# A helical minibinder against ubiquitin-related modifier 1

Target, ubiquitin-related modifier 1 from Agaricomycotina: MSTLLLSLKIEFSGGLELLFSNQRSHRVQIPSIVPIDNSTSPSAAVPASDISMDLPTSPQSTDTGKTKAADITYLMYYLRDHLLKERVELFMEGGTVRPGILVLINDTDWELEGEGEYILKDRDEVVFISTLHGG

Starting binder, 63 residues: PSPLERRILRLQRELREAFARLKELIRIVKAGGGDAPAAYREQQRLIVIFRDLVRQNREALAQ

Co-folded model of the target and the binder:
Amino acid sequence: MSTLLLSLKIEFSGGLELLFSNQRSHRVQIPSIVPIDNSTSPSAAVPASDISMDLPTSPQSTDTGKTKAADITYLMYYLRDHLLKERVELFMEGGTVRPGILVLINDTDWELEGEGEYILKDRDEVVFISTLHGG
Amino acid sequence: PSPLERRILRLQRELREAFARLKELIRIVKAGGGDAPAAYREQQRLIVIFRDLVRQNREALAQ
Repeated sequence: MSTLLLSLKIEFSGGLELLFSNQRSHRVQIPSIVPIDNSTSPSAAVPASDISMDLPTSPQSTDTGKTKAADITYLMYYLRDHLLKERVELFMEGGTVRPGILVLINDTDWELEGEGEYILKDRDEVVFISTLHGG
Repeated sequence: PSPLERRILRLQRELREAFARLKELIRIVKAGGGDAPAAYREQQRLIVIFRDLVRQNREALAQ
């Protein structure tokens, strides 16, 4: 299977949009299957042992854990790395959203949907609304 | 403060209060308390109110 792309609608408001080019609505395309960047793989630090190791299909290694379904956690880091312009501390804290940010998945608070572990689906709408009022 | 500034401060206070009520409700639901279907409807109602307050605040700030 080639990578299926999820088309997501992302909305920022409550002041968060200022951190994202002062644009409230964003259409984002993310693969449905993504790499696990912080895998516990022993070779993650030094590529010397796998430079010429083209083991794209090495079932003996635990590379079946090299990918995962795209979830909200992946989305948050994607937004941080590709759309966020400044002041990451106003969006994320401790590997999750900053306290005081409401996260909605299809009009439901993400805490009822599994938070960062919610598996994204095509056409999902994810909304981040800050209660922060200073500027 | 001007009447507009007072409206903005009030909206921001209402936003913080709506957020706190929502998170308290969700805490109760996750702890197994209460009527889950009713709590789910109430959180959606609070979310509608919250988003309307955000819209009003944005419009007030744009004046």

The site centered on target strand residues Leu102, Leu104 and Ile129, with Thr131 nearby. An acidic edge held the target's Asp107, Asp109 and Glu111, beside Leu112, while another flank held its Glu11, Glu17 and Arg24. The binder faced this surface with two helices. All structures and outcomes here were computed, and none was verified experimentally.

Each mutant was built from, and compared with, the best design so far, called the working design. Residues belong to the binder unless assigned to the target.

## The hydrophobic center and its charged borders

Phe19Gln with Lys23Ile, both in the first helix, was predicted to come out far behind the starting design. Phe19 had rested on target Gly100, Ile101, Leu102 and Thr131, and Lys23 had formed salt bridges with target Asp109 and Glu111. The mutant had no reliable placement, which could reflect losing the ring, the charge or both.

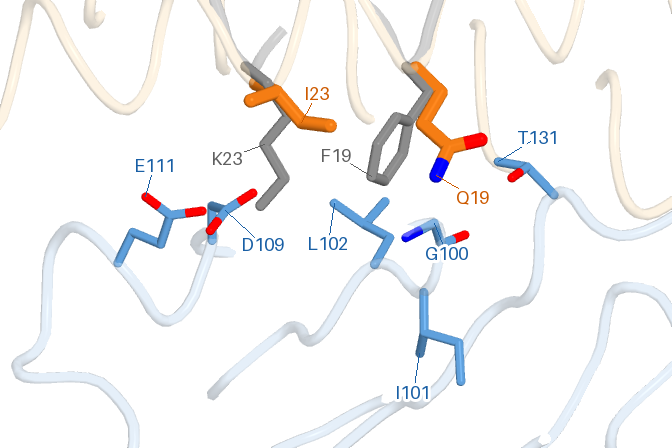
Phe19Gln and Lys23Ile overlaid on the earlier pose near target Leu102, Asp109 and Glu111, with old side chains gray, new ones orange and target residues blue. In every panel, a dashed line is a polar contact in that particular model; the description keeps to bonds found in a majority of the models.

Judged against the working design, the Lys23Arg and Arg51Glu mutant had a far looser predicted hold. Arg51, in the second helix, had paired with target Glu11 and Asp107. No dependable complex emerged. Position 23 kept its charge, so an acid facing two acids at 51 was the likelier cause, though it was not tested alone.

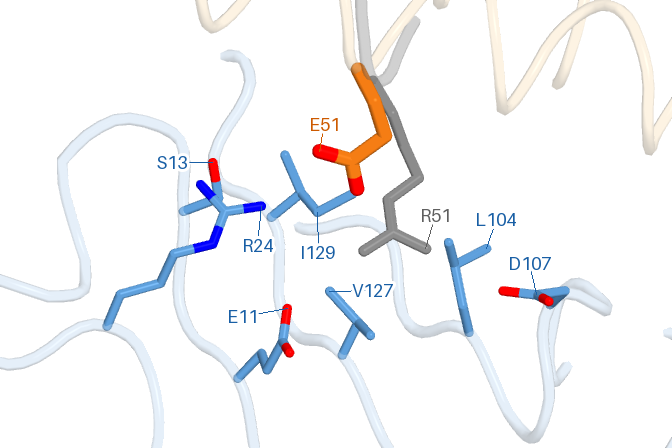
Arg51Glu near target Glu11, Asp107 and Ile129.

For Leu15Asn, Ile26Tyr, Gln43Ile and Arg51Thr together, the computed verdict was strongly unfavorable. In the first helix, Leu15 had grazed target Thr131 and Ile26 had lain against the acidic edge; in the second, Gln43 had met target Leu112. Threonine could not reproduce the Arg51 salt bridges, but four changes and an uncertain pose left the cause open.

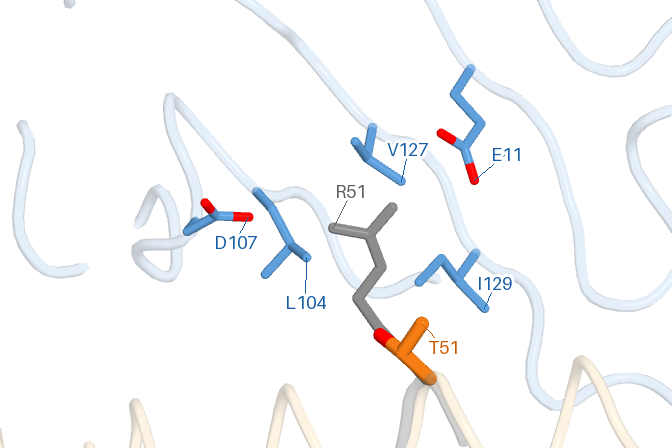
Arg51Thr overlaid on the earlier pose near target Glu11 and Asp107.

Relative to the working design, Ile26Asn was predicted to favor complex formation greatly. Like isoleucine, asparagine lay against target Asp109, Glu111 and Leu112, but it also hydrogen-bonded to both acids. Val29 gained contact with target Leu112, while Lys30 lost a salt bridge to target Glu115. Removing a greasy side chain from beside two carboxylates plausibly helped. The change was carried forward.

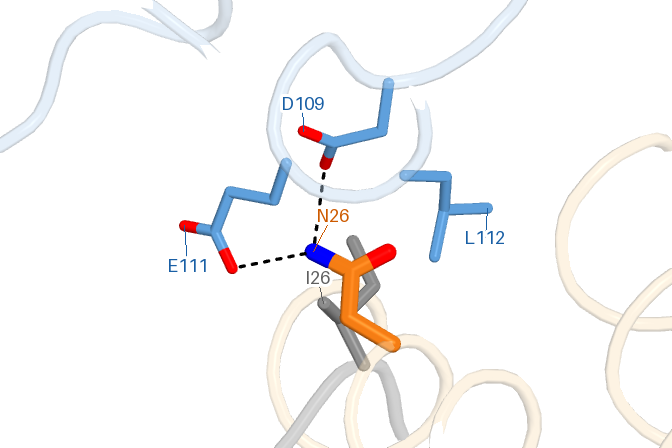
Ile26Asn beside target Asp109, Glu111 and Leu112.

The binder carrying Lys23His, Tyr40Leu, Gln43Tyr and Phe50Met badly underperformed the working design in modelled binding. In the second helix, Tyr40 had hydrogen-bonded to target Thr108, Gln43 had made only slight contact, and Phe50 had covered target Leu102, Ile129 and Thr131. The mutant could not be placed with confidence, perhaps because that hydroxyl, the central ring and the lysine charge went together.

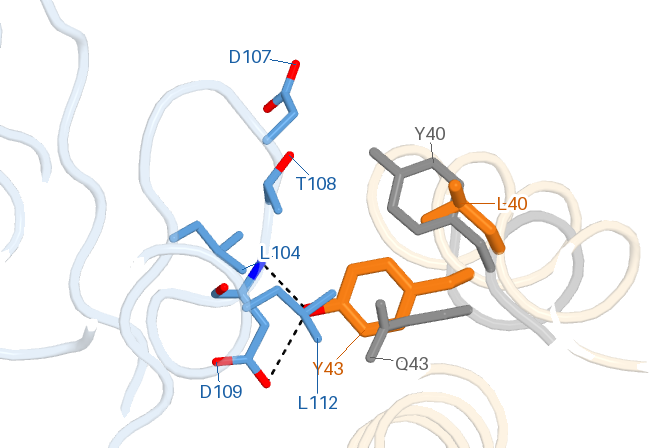
Gln43Tyr and Tyr40Leu near target Thr108, Asp109 and Leu112.

Swapping in Leu15Ile alone gave a far weaker predicted binder. Leu15 had no persistent target contact in the working design, yet the mutant lacked a trustworthy pose. The contacts did not explain this result.

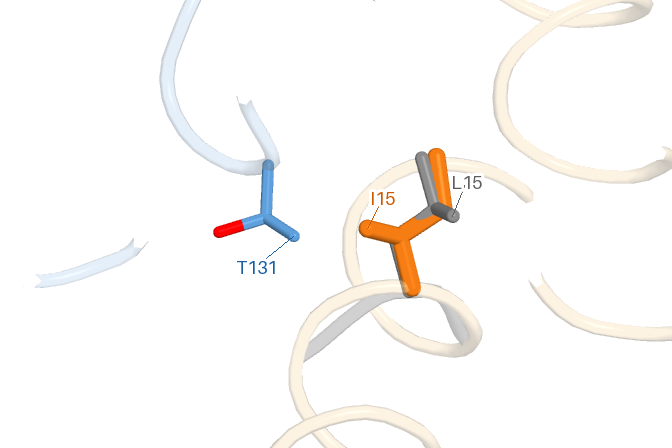
Leu15Ile overlaid on the earlier pose near target Thr131.

## The strand face and the Arg24 flank

Phe50Asn with Arg51Tyr was expected to finish far behind the working design. Both original residues had touched target Ile129, with Phe50 also covering target Leu102 and Arg51 bridging target Glu11 and Asp107. No convincing pose remained, consistent with the joint loss of nonpolar cover and charge pairing.

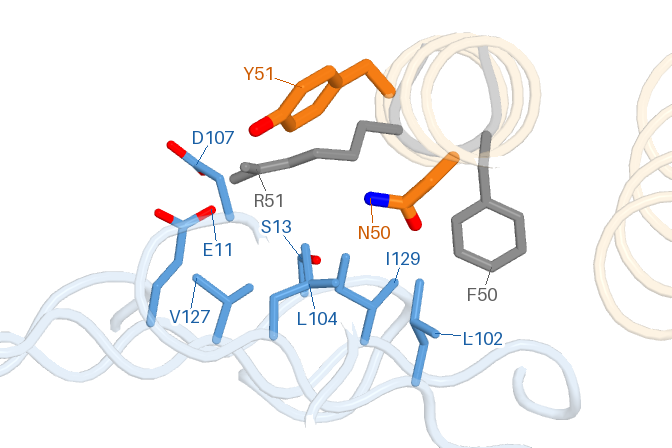
Arg51Tyr and Phe50Asn overlaid on the earlier pose near target Glu11, Leu102, Asp107 and Ile129.

With Leu22Ile and Arg58Glu, the modelled hold was firmer than the working design's. In the first helix, Ile22 sat against target Leu102, which leucine had only brushed. Late in the second helix, Arg58 had paired with target Glu17. Glu58 instead formed a salt bridge with target Arg24 and a hydrogen bond to the backbone of target Gly14, despite the like charge of Glu17 nearby. Either change could have supplied the gain, and both were kept.

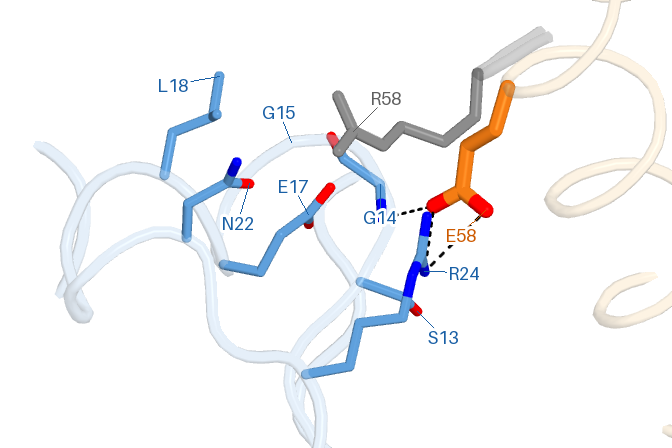
Arg58Glu near target Gly14, Glu17 and Arg24.

## The acidic edge and neighboring packing

The predicted effect of Asn26Gly with Gln43Lys was unfavorable. Glycine gave up the hydrogen bonds to target Asp109 and Glu111, while Lys43, replacing a marginal contact, formed salt bridges with both. Elsewhere, Ile22 lost its packing against target Leu102 and Tyr40 its hydrogen bond to target Thr108. The new charge pairs apparently did not offset the disturbance.

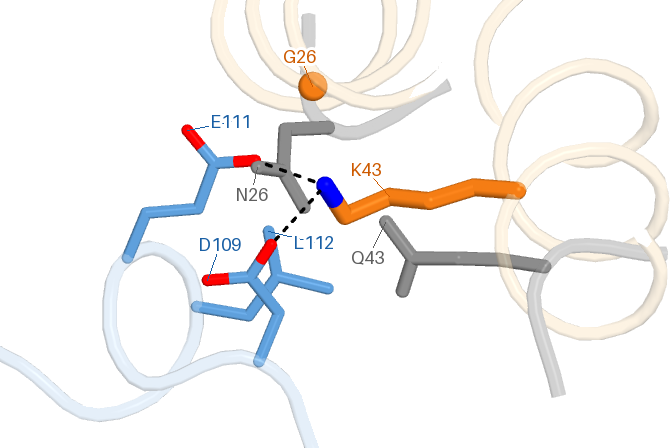
Gln43Lys and Asn26Gly beside target Asp109, Glu111 and Leu112.

Relative to the working design, Lys23His with Ile47Tyr strongly disfavored the computed complex. Lys23 had paired with the acidic edge, and Ile47, in the second helix, had leaned on target Leu104. The binder's position became uncertain. Histidine, being mostly neutral, may have been a poor partner for the acids, or tyrosine may have been too bulky.

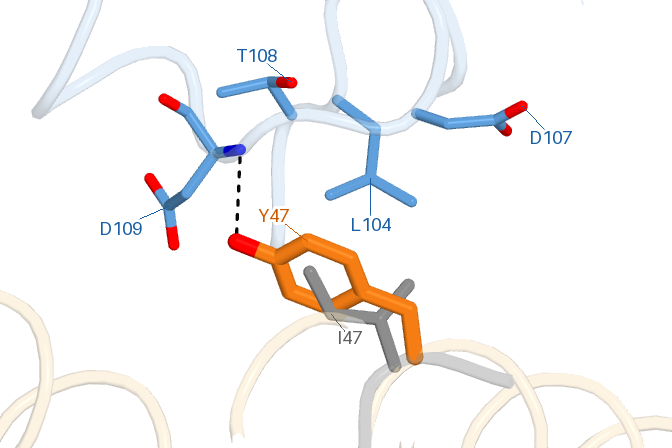
Ile47Tyr near target Leu104, Asp107 and Thr108.

A mutant bearing Phe19Ser, Ile22Val, Val29Met and Lys30Arg, all in the first helix, fell far short of the working design in predicted binding. The broad Phe19 contact shrank to a glancing one between serine and target Thr131, and Val22 met target Asp109 instead of Leu102. Met29 still reached target Leu112, and Arg30 still paired with target Glu111. Lost packing at the center seemed the likeliest explanation.

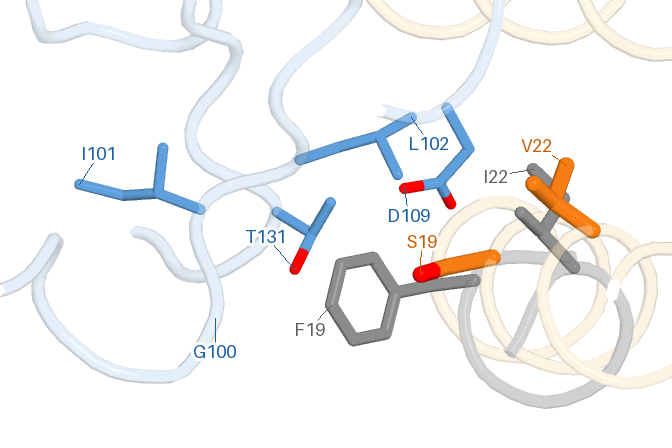
Phe19Ser and Ile22Val near target Leu102, Asp109 and Thr131.

Introducing Leu15Ile, Arg16Leu, Asn26Gly and Gln44Arg produced a stronger predicted binder. Positions 15 and 16 had lacked stable contacts; now Ile15 rested on target Thr131 and Leu16 skimmed target Thr131 and Leu132. Leu61 also gained contact with target His133. Gly26 lost the hydrogen bonds to the acidic edge, and Arg44, in the second helix, lost glutamine's bond to the backbone of target Asp107. The added packing may have outweighed these losses. Since Leu15Ile had done badly alone, its effect apparently depended on the surrounding sequence. All four changes entered the working design.

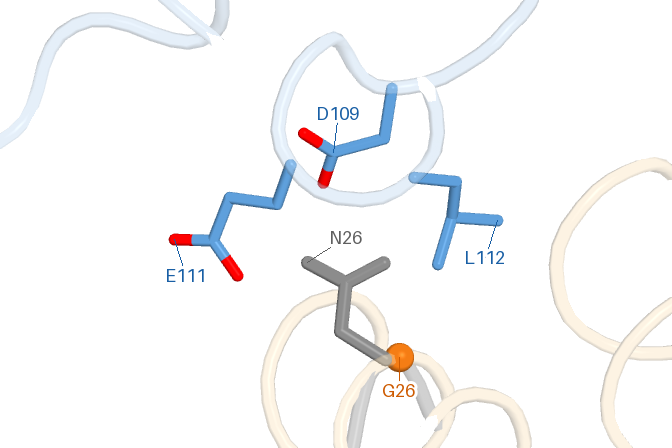
Asn26Gly beside target Asp109, Glu111 and Leu112.

Gln43Ala with Arg44Ser was predicted to come out behind the working design. Both original side chains had only brushed the acidic edge. Ala43 grazed target Leu112, Ser44 made no lasting contact, and Tyr40 gained packing against target Thr108. These small shifts offered no clear explanation.

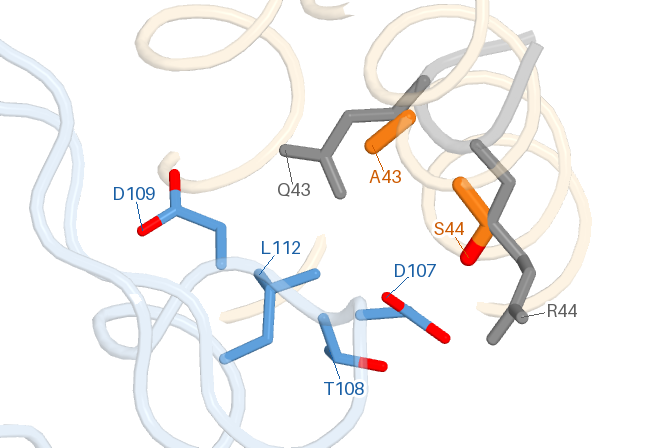
Gln43Ala and Arg44Ser near target Asp107, Thr108, Asp109 and Leu112.

## From the Thr131 loop across to Asp109

Judged against the working design, the mutant with Ile15His, Phe19His, Arg51Gln and Val54Tyr had a far looser computed hold. Ile15 and Phe19 had shared target Thr131, while Arg51 and its second-helix neighbor Val54 had shared target Ile129. No reliable arrangement was found. Added polarity at the center, lost salt bridges and crowding were all possible causes.

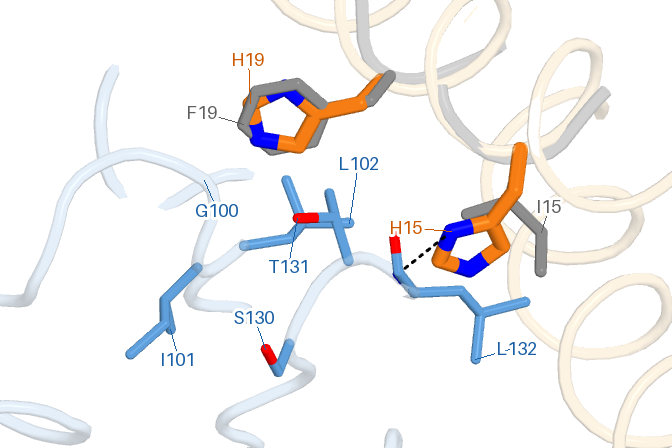
Phe19His and Ile15His near target Gly100, Leu102 and Thr131.

For Ile15Tyr, Lys23Arg, Val29Leu and Val54Tyr, the prediction was strongly unfavorable. The original residues had met the target's Thr131, acidic edge, Leu112 and Ile129, respectively. Every replacement was larger, suggesting crowding, but there was no credible pose in which to check this.

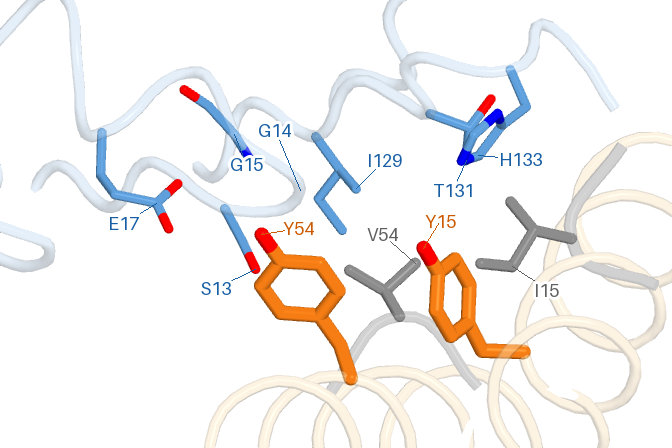
Val54Tyr and Ile15Tyr near target Ile129, Thr131 and His133.

Gly26Asn left predicted complex formation about unchanged. Glycine had only grazed target Leu112, whereas asparagine restored the hydrogen bonds to target Asp109 and Glu111. Lys30 and Tyr40 regained their polar contacts, while Arg51 lost its packing against target Leu104. The tie suggested that Ile26Asn had helped more by removing isoleucine than by adding hydrogen bonds, although the backgrounds differed. Gly26 stayed.

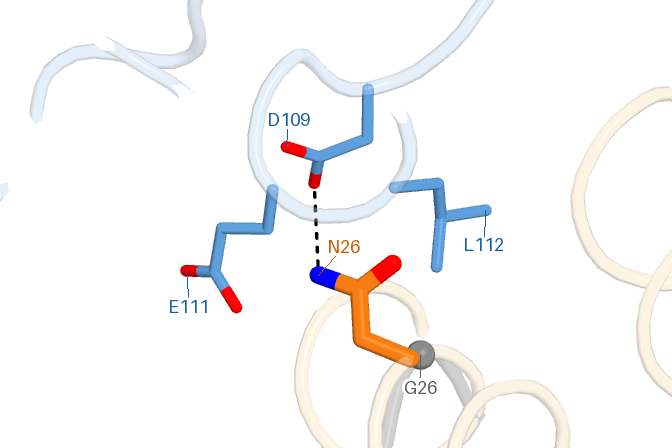
Gly26Asn beside target Asp109, Glu111 and Leu112.

The binder carrying Ile22His and Phe50Tyr greatly underperformed the working design in modelled binding. His22 kept contact with target Leu102 and added a hydrogen bond to target Asp109. Tyr50 retained target Leu102 and Ile129 but lost Thr131, and Phe19 lost target Ile101. Polar groups may have been costly to bury here, though neither change was isolated.

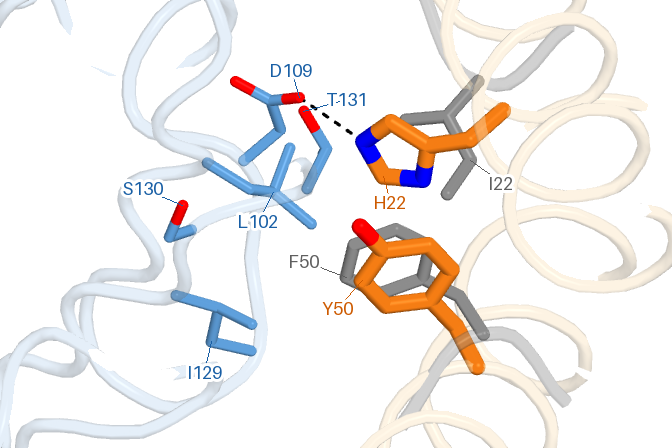
Phe50Tyr and Ile22His near target Leu102, Asp109, Ile129 and Thr131.

## The whole interface

The best design carried Leu15Ile, Arg16Leu, Leu22Ile, Ile26Gly, Gln44Arg and Arg58Glu. It had a confidently modelled interface and was predicted to bind far better than the start.

Final binder: PSPLERRILRLQREILEAFARIKELGRIVKAGGGDAPAAYREQRRLIVIFRDLVRQNEEALAQ

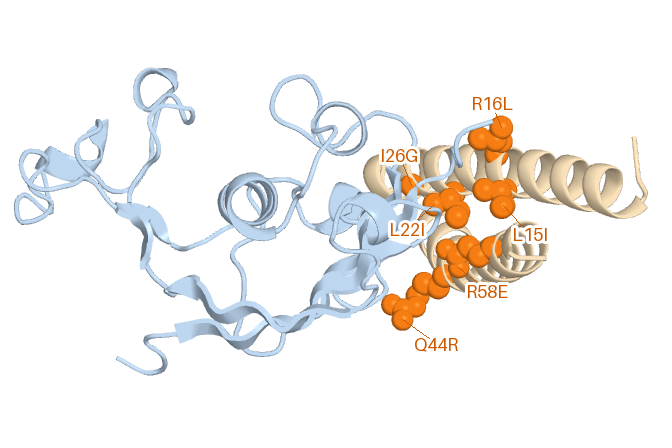
The final complex, with the target pale blue, the binder pale orange and side chains that differ from the start as orange spheres.

The predictions favored a nonpolar center: Phe19 and Phe50 over target Leu102 and Thr131, with aliphatic Ile22, Ile47 and Val54 against target Leu102, Leu104 and Ile129. Around it they favored complementary charges, with Lys23 facing target Asp109 and Glu111, Arg51 facing target Glu11 and Asp107, and Glu58 facing target Arg24. Most of these preferences were inferred from combined changes. Position 26 was tested alone and suited asparagine or, in the final background, glycine.

The predictions argued against isoleucine at 26, smaller or more polar replacements for the phenylalanines, loss of positive charge at 23 or 51, and tyrosine at 47 or 54. Extra hydrogen bonds or salt bridges did not improve predicted binding in mutants that also lost central packing.